The target is barrier-to-autointegration factor from Schizophora.

Target sequence: MSETTQIKKYRKFAVPVTDLPGIGNVLGRRLNEAGFYEATDVFAQYLQLRKDAKLFKEWMKHTCNASSKQATDCCNYLDYWCKECL

Starting nanobody, numbered sequentially along the chain: QVQLVETGGGSVQAGDSLTLSCAASERIDSFNSMGWYRQVPGKEREPVAALYIGVDITNYADSVEGRFTISRDNAKNTMYLRMSSLKPEDTAVYYCAASALEDIYRLIRYWGQGTQVTVSS

Computed backbone of the complex, before any changes:
């Protein structure tokens, strides 16, 4: 893929956490209260948990009280993004 | 208490280059991320560029992609923003920021005082 496509994928994480699938205003506020403001903050956490879907979903439940559906939607998107950018 | 000090701001002409520096009072490889934000009076502070230390991700705002480069020098505890092909719309106060994990569930963010960049036509 072109460098333009790669740049576009990185830029999606320079946005608020609420742009991530599964994260609406309520979860976004809770993430902000915990110090996670931008989508890349959450993506970095996913990578630090070694892309382990189970660990990441538990992290979301603990950090922002995400439902299983909300955590799964977010995790699936981050996994997709990881495969396209990393 | 982490302190961040920006330097390198100034007045330049459109098309010029300028490099900002952010010196940290602590080792920068202990941070989760570092980045640059900018603010025009009357508007909210906006992200410009970031690097995520432990996971080797760099990130740029659309408006600066291809013109700005974020980098770091761990030995000097300093992060840089190399700005080339500057435009008048890049005029803003530029802030350095760093984030550190208090634990896996909480980030603490630190801010510098800001440095003015002014780009004239």
């Amino acid at each position: 893929m072109s460098e333009t496509t790669q740049i576009k994928k990185y830029r999606k994480f320079a946005v608020p956490v609420t742009d991530l699938p599964g994260i609406g205003n309520v979860l976004g506020r809770r993430l902000n209260e915990a110090g996670f403001y931008e989508a890349t903050d959450v993506f970095a956490q996913y990578l630090q948990l070694r892309k382990d879907a189970k660990l990441f979903k538990e992290w979301m439940k603990h950090t922002c009280n995400a439902s299983s559906k909300q955590a799964t939607d977010c995790c699936n998107y981050l996994d997709y993004w990881c495969k396209e950018c990393l | 208490q982490v302190q961040l000090v920006e330097t390198g701001g100034g007045s330049v002409q459109a098309g010029d280059s300028l490099t900002l520096s952010c010196a940290a009072s602590e080792r920068i490889d202990s941070f989760n991320s570092m980045g640059w934000y900018r603010q025009v009076p009357g508007k909210e502070r906006e992200p410009v560029a970031a690097l995520y230390i432990g996971v080797d991700i760099t990130n740029y705002a659309d408006s600066v992609e291809g013109r700005f480069t974020i980098s770091r020098d761990n030995a000097k505890n300093t992060m840089y923003l190399r700005m080339s092909s500057l435009k008048p719309e890049d005029t803003a106060v530029y802030y350095c920021a760093a984030s550190a994990l208090e634990d896996i569930y909480r980030l603490i963010r630190y801010w510098g005082q800001g440095t003015q960049v002014t780009v004239s036509s």

All structures and binding outcomes here are computational estimates, and none has been measured.

## Glutamine in CDR1

What happens when the nanobody's Asn32 is mutated to Gln? Binding is predicted to strengthen. Asn32 makes a hydrogen bond to the target's Gln48, whereas Gln32 rests against Ala44 in the same helix. The binder's Leu101 also gains contact with target Phe36. Glutamine keeps the amide but adds a methylene, which may let it lie along the helix more comfortably. This design becomes the reference, the best so far, on which the next step builds.

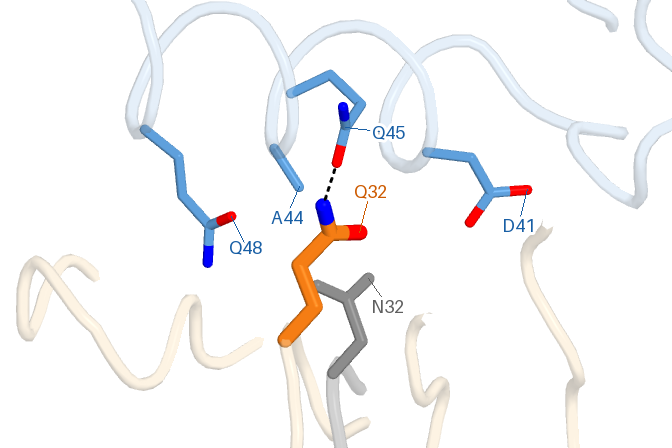
Asn32 to Gln near target Asp41, Ala44, Gln45 and Gln48, with the old side chain gray, the new one orange and target residues blue. In every panel, a dashed line is a polar contact in that particular model; the description keeps to bonds found in a majority of the models.

## Positions 52 and 104

How does the binder fare with Tyr52 to Gln and Ile104 to Asp? Predicted affinity is far lower, and no reliable complex emerges. In the reference, Tyr52 of CDR2 hydrogen-bonds to the target's Thr40 and covers Thr40, Phe43, Ala44 and Leu47. Ile104 of CDR3 bonds through its backbone to target Gln45 and Trp59. Polar replacements may suit these partly greasy surfaces poorly, though either mutation could be responsible. Both are dropped.

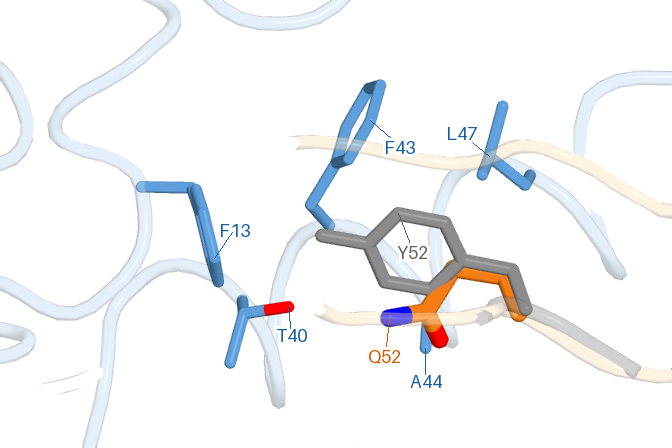
Tyr52 to Gln, laid onto the reference pose beside target Phe43, Ala44 and Leu47.

## A pair of aspartates

What about Asn59 to Asp together with Ser99 to Asp? The pair is predicted to be harmful. Asp59 in CDR2 keeps its contact with the target's Phe13 and adds a salt bridge to Arg11, while binder Ala61 also meets Phe13. But where Ser99 only grazes target Asp41, Asp99 puts a negative charge beside another. That repulsion plausibly outweighs the gains, and the reference stays.

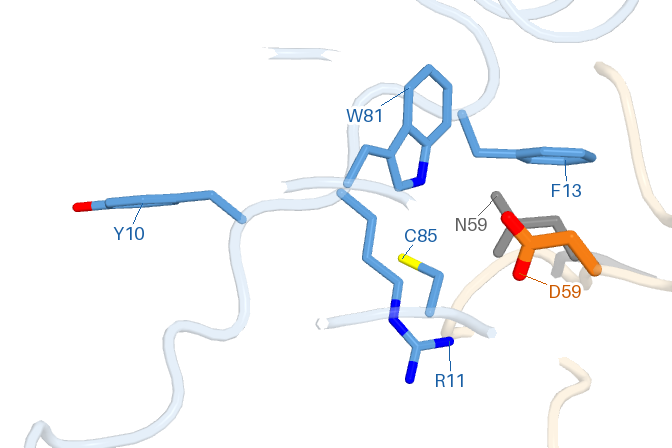
Asn59 to Asp near target Arg11 and Phe13.

## Reversing a charge

Does it matter if the binder's Arg106 becomes Glu? It does: binding is predicted to weaken. This CDR3 arginine only brushes the target's Glu33, Ala34 and Phe36, and glutamate stays in light contact with the latter two. So little contact explains little, but charges act at a distance, and a positive one probably sits better near Glu33. Arg106 is kept.

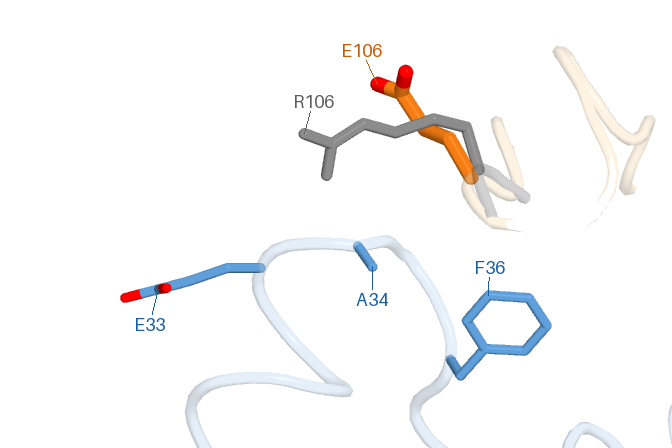
Arg106 to Glu beside target Glu33, Ala34 and Phe36.

## Positions 104 and 106

What do Ile104 to Asn and Arg106 to Ile do together? They are predicted to be very harmful, leaving no dependable pose. The binder gives up both a hydrophobic side chain near the target's Trp59 and a positive charge near Glu33. Either loss might matter, and without a trustworthy structure the new contacts are unknown. Neither mutation is kept.

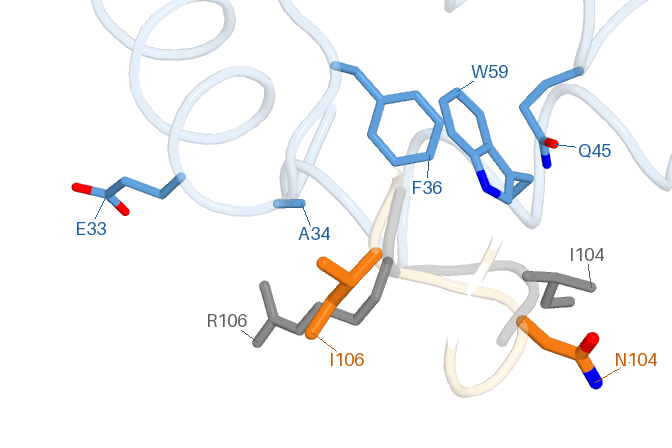
Ile104 to Asn and Arg106 to Ile, overlaid on the reference pose near target Glu33, Gln45 and Trp59.

## Asparagine and proline

Where does Val55 to Asn, combined with Ile104 to Pro, lead? Predicted affinity is higher. In CDR2, Val55 sits against the target's Leu47, which Asn55 only skims. Pro104 retains the backbone hydrogen bond to target Trp59 but loses the one to Gln45.

Thinner contacts do not explain an improvement. Proline restricts the backbone and might hold CDR3 in a useful shape, but this step cannot separate the two mutations. Both enter the reference.

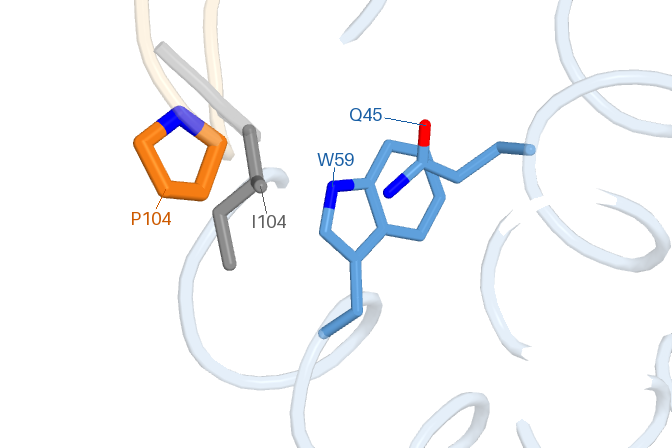
Ile104 to Pro beside target Gln45 and Trp59.

## Methionine and histidine

How do Tyr52 to Met and Pro104 to His compare? The pair is predicted to weaken binding greatly. Met52 still covers the target's Phe43, Ala44 and Leu47 and touches Thr40, but lacks the hydroxyl that bonded to it. His104 keeps the backbone bond to target Trp59. Elsewhere, binder Arg109 loses a salt bridge to target Glu38. The lost polar links or added flexibility could contribute, and the reference is unchanged.

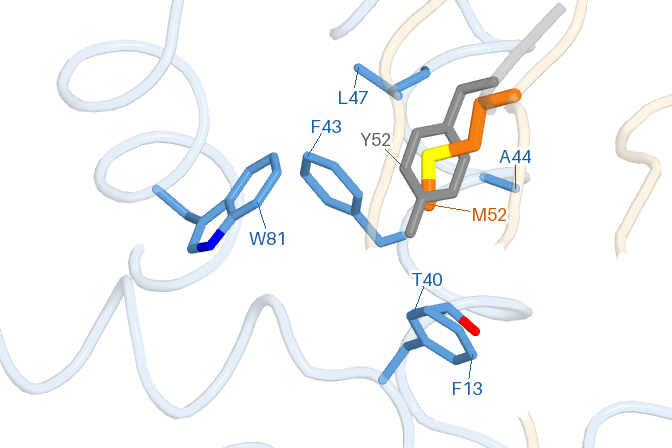
Tyr52 to Met among target Thr40, Phe43, Ala44 and Leu47.

## Two arginines

What follows from Thr58 to Arg with Tyr105 to Arg? Predicted affinity falls steeply, and the model cannot place the binder with confidence. Thr58 in CDR2 has no consistent contact with the target, while Tyr105 in CDR3 lies against its Trp59 and His62. Replacing that ring with a flexible, charged chain is the likelier cause, although it is not tested alone. Both mutations are discarded.

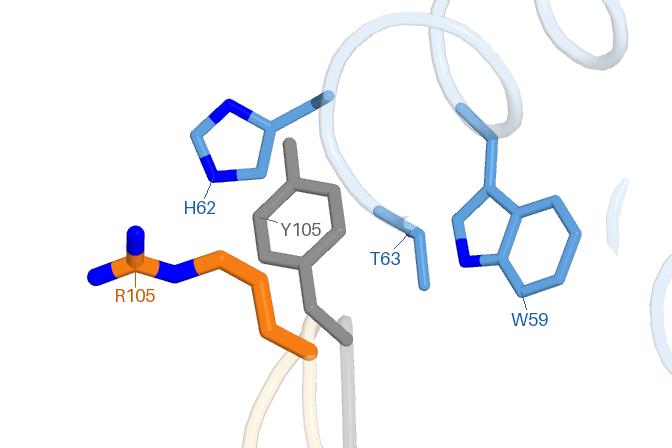
Tyr105 to Arg, placed on the reference pose by target Trp59, His62 and Thr63.

## Glycine in CDR2

What if the binder's Asn55 is mutated to Gly? The change is predicted to be harmless, with no clear benefit either. Both residues make only glancing contact with the target's Leu47, so the asparagine side chain seems to contribute little. The reference keeps Asn55.

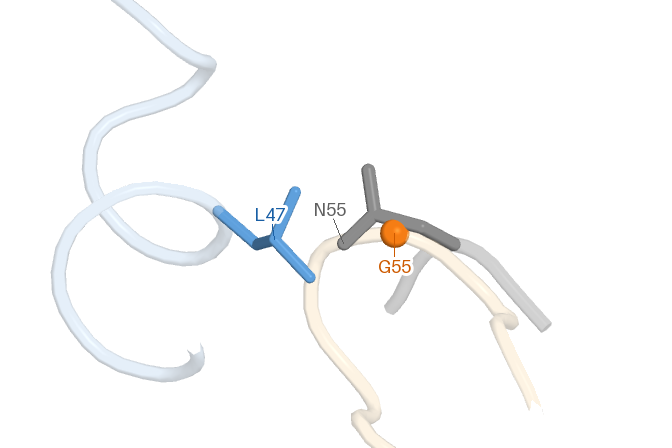
Asn55 to Gly next to target Leu47.

## Neighbours in CDR3

What is the effect of Pro104 to Val plus Tyr105 to Met? Binding is predicted to be much weaker. Val104 hardly reaches the target's Trp59, and the backbone hydrogen bond is gone. Met105 contacts His62 and Thr63, where tyrosine contacted Trp59 and His62. Both binder positions thus loosen their hold on Trp59, suggesting that hydrophobic character alone is not enough here. Proline and tyrosine stay.

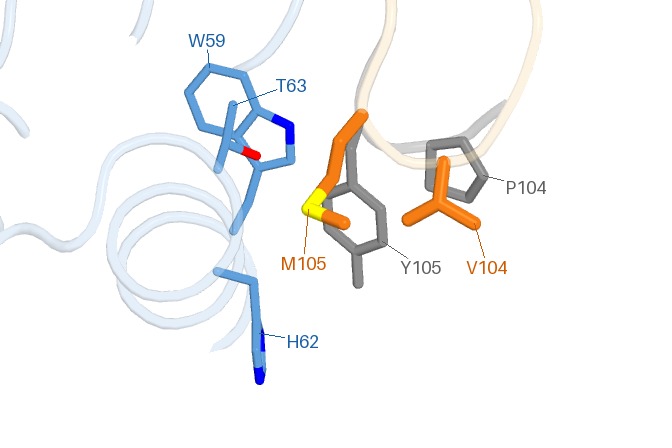
Pro104 to Val and Tyr105 to Met near target Trp59, His62 and Thr63.

## Positions 32 and 52

How does the design respond to Gln32 to Asn with Tyr52 to His? The combination is predicted to be very harmful, and no convincing pose is found. In the current reference, Gln32 touches the target's Ala44 and hydrogen-bonds to Gln45. Shortening it undoes the first step's gain, while histidine offers a smaller, more polar ring to target Phe43 and Leu47. Both may cost something, and neither is retained.

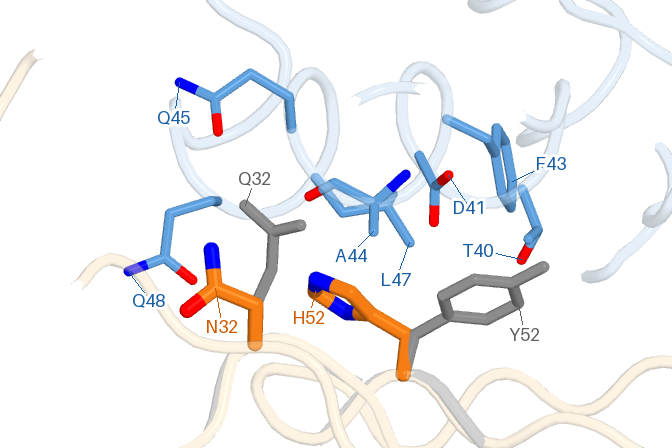
Gln32 to Asn and Tyr52 to His, superposed on the reference pose along target Phe43, Ala44, Gln45 and Leu47.

## A larger ring

What does Tyr52 to Trp do by itself? Predicted affinity is far lower. Trp52 covers the target's Thr40, Phe43, Ala44 and Leu47, but the hydrogen bond to Thr40 disappears, and binder Leu107 loses contact with target Gly35. The bulkier ring may nudge the binder out of position. With no second mutation involved, this step shows that being aromatic is not sufficient. Tyr52 remains.

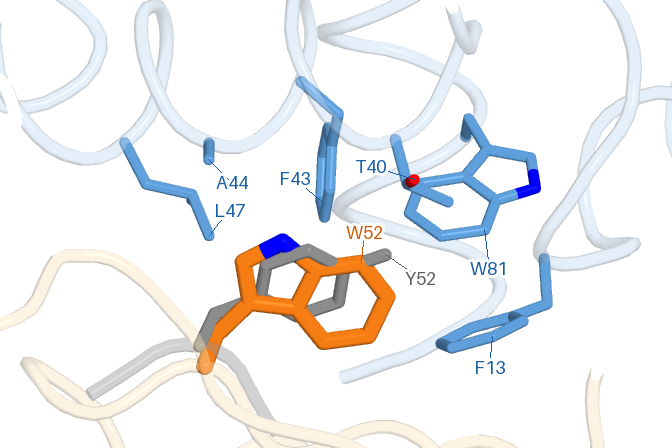
Tyr52 to Trp against target Thr40, Phe43, Ala44 and Leu47.

## Aromatics at 50 and 107

What comes of Ala50 to Phe and Leu107 to Trp? They are predicted to weaken binding severely, with no credible complex. Ala50 in CDR2 touches the target's Phe13. Leu107 in CDR3 forms a hydrogen bond between its backbone and that of target Ala34, and nestles against Gly35, Phe36 and Asp41. Large, rigid rings might crowd either site. The reference stands.

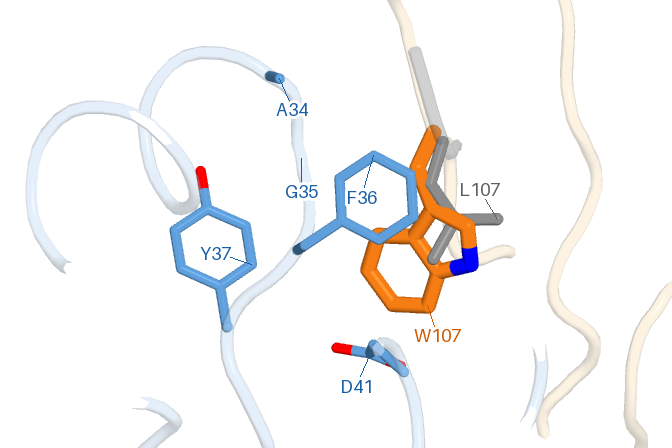
Leu107 to Trp, laid onto the reference pose near target Ala34, Gly35, Phe36 and Asp41.

## Serine and glycine

And what of Tyr52 to Ser with Leu107 to Gly? Predicted affinity drops sharply, and the pose is uncertain. Serine has a hydroxyl but cannot span the target's Phe43, Ala44 and Leu47. Glycine could still make a backbone bond, yet has no side chain to set against target Phe36. The pair probably strips away too much packing, and it is rejected.

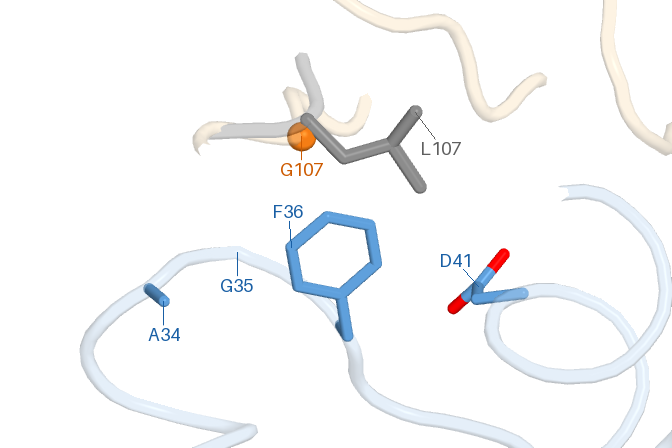
Leu107 to Gly beside target Ala34, Gly35, Phe36 and Asp41.

## Leucine in CDR1

How does Gln32 to Leu turn out? It is predicted to be very harmful. Leu32 touches the target's Ala44, Gln45 and Gln48, but cannot make glutamine's hydrogen bond to Gln45. A greasy group may cover those target amides without satisfying them. Since asparagine also trails glutamine, the site appears to favor both polarity and reach. Gln32 is kept.

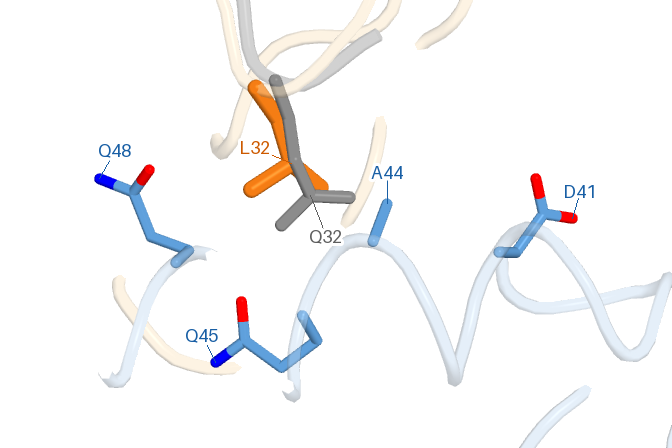
Gln32 to Leu near target Ala44, Gln45 and Gln48.

## Lysine and threonine

What happens with Ala50 to Lys and Ser99 to Thr? Together they are predicted to be helpful. Lys50 keeps alanine's contact with the target's Phe13, lies against and hydrogen-bonds to Thr40, and forms salt bridges with Glu38 and Asp41. Thr99, like serine, just grazes Asp41. Meanwhile, the binder's Tyr52 loses its bond to Thr40, and Arg109 its bridge to Glu38.

Lysine seems to take over those partners, its long chain delivering a positive charge to an acidic patch. That makes it the likelier contributor, though it is not tested alone. Both mutations join the reference.

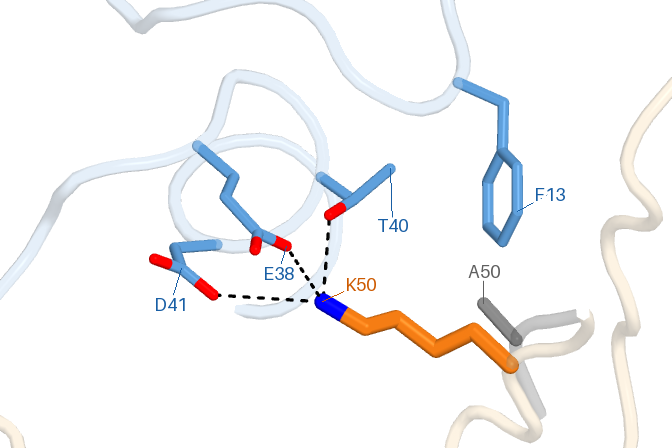
Ala50 to Lys among target Phe13, Glu38, Thr40 and Asp41.

## Exchanging two tyrosines

What does this reference make of Tyr52 to Trp with Tyr105 to Glu? Binding is predicted to weaken greatly, and no pose is trustworthy. Binder Tyr52 still covers the target's Phe43, Ala44 and Leu47, and tryptophan has already fared badly there. Glu105 additionally removes the ring that meets target Trp59 and His62, though its share of the loss is unknown. Both tyrosines stay.

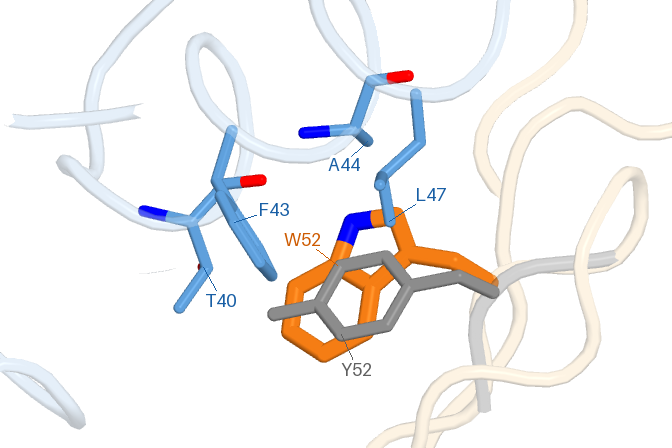
Tyr52 to Trp, overlaid on the reference pose by target Thr40, Phe43, Ala44 and Leu47.

## Positions 101 and 107

What results from Leu101 to Ile and Leu107 to Lys? Predicted affinity is much lower, with no reliable placement of the binder. Leu101 in CDR3 only skirts the target's Phe36, Gln45 and Gln48, so the closely fitted Leu107 is the stronger suspect. Although target Asp41 is nearby, lysine may be a poor match for the surface of Gly35 and Phe36. Neither mutation is carried forward.

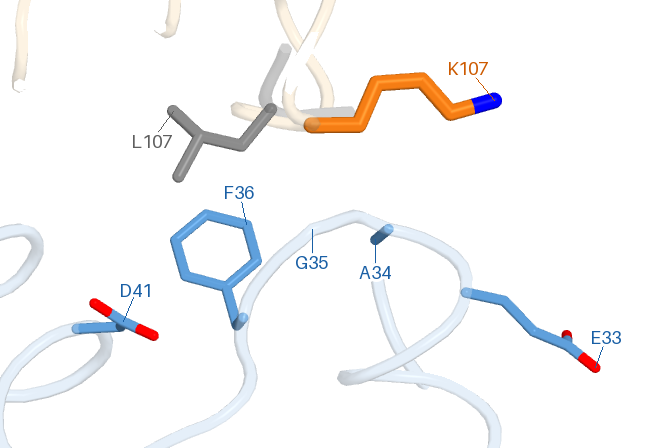
Leu107 to Lys near target Gly35, Phe36 and Asp41.

## The design and its target

The best design overall carries Asn32 to Gln, Ala50 to Lys, Val55 to Asn, Ser99 to Thr and Ile104 to Pro. Its predicted affinity is far higher than the starting nanobody's, and its interface is modelled with confidence.

Final sequence: QVQLVETGGGSVQAGDSLTLSCAASERIDSFQSMGWYRQVPGKEREPVAKLYIGNDITNYADSVEGRFTISRDNAKNTMYLRMSSLKPEDTAVYYCAATALEDPYRLIRYWGQGTQVTVSS

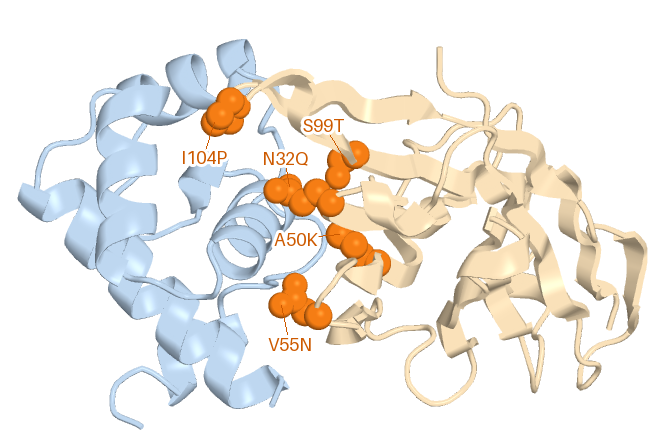
The final complex, with the target pale blue, the binder pale orange and the side chains that differ from the start as orange spheres.

The predictions favor positive charge facing the target's Glu38 and Asp41. Binder Lys50 bridges both, Arg109 pairs with Asp41, and framework Tyr37 hydrogen-bonds to Glu38. Nearby, Arg106 bonds to the backbone of target Glu33. Along the helix bearing Gln45 and Gln48, they favor a long, neutral amide: binder Gln32 hydrogen-bonds to both in the final model.

On the nonpolar surfaces, they favor a close fit. Binder Tyr52 covers target Phe43, Ala44 and Leu47, Tyr105 meets Trp59 and His62, and Leu107 sits against Gly35 and Phe36. Backbone bonds from Leu107 to target Ala34 and from Pro104 to target Trp59 help seat CDR3, while position 55 tolerates glycine.

The changes to avoid are leucine at binder position 32, tryptophan at 52, glutamate at 106 and probably aspartate at 99. Every design replacing Tyr105, Leu107 or Pro104 also has far lower predicted affinity, but always with a second mutation, so the case for keeping each is less direct.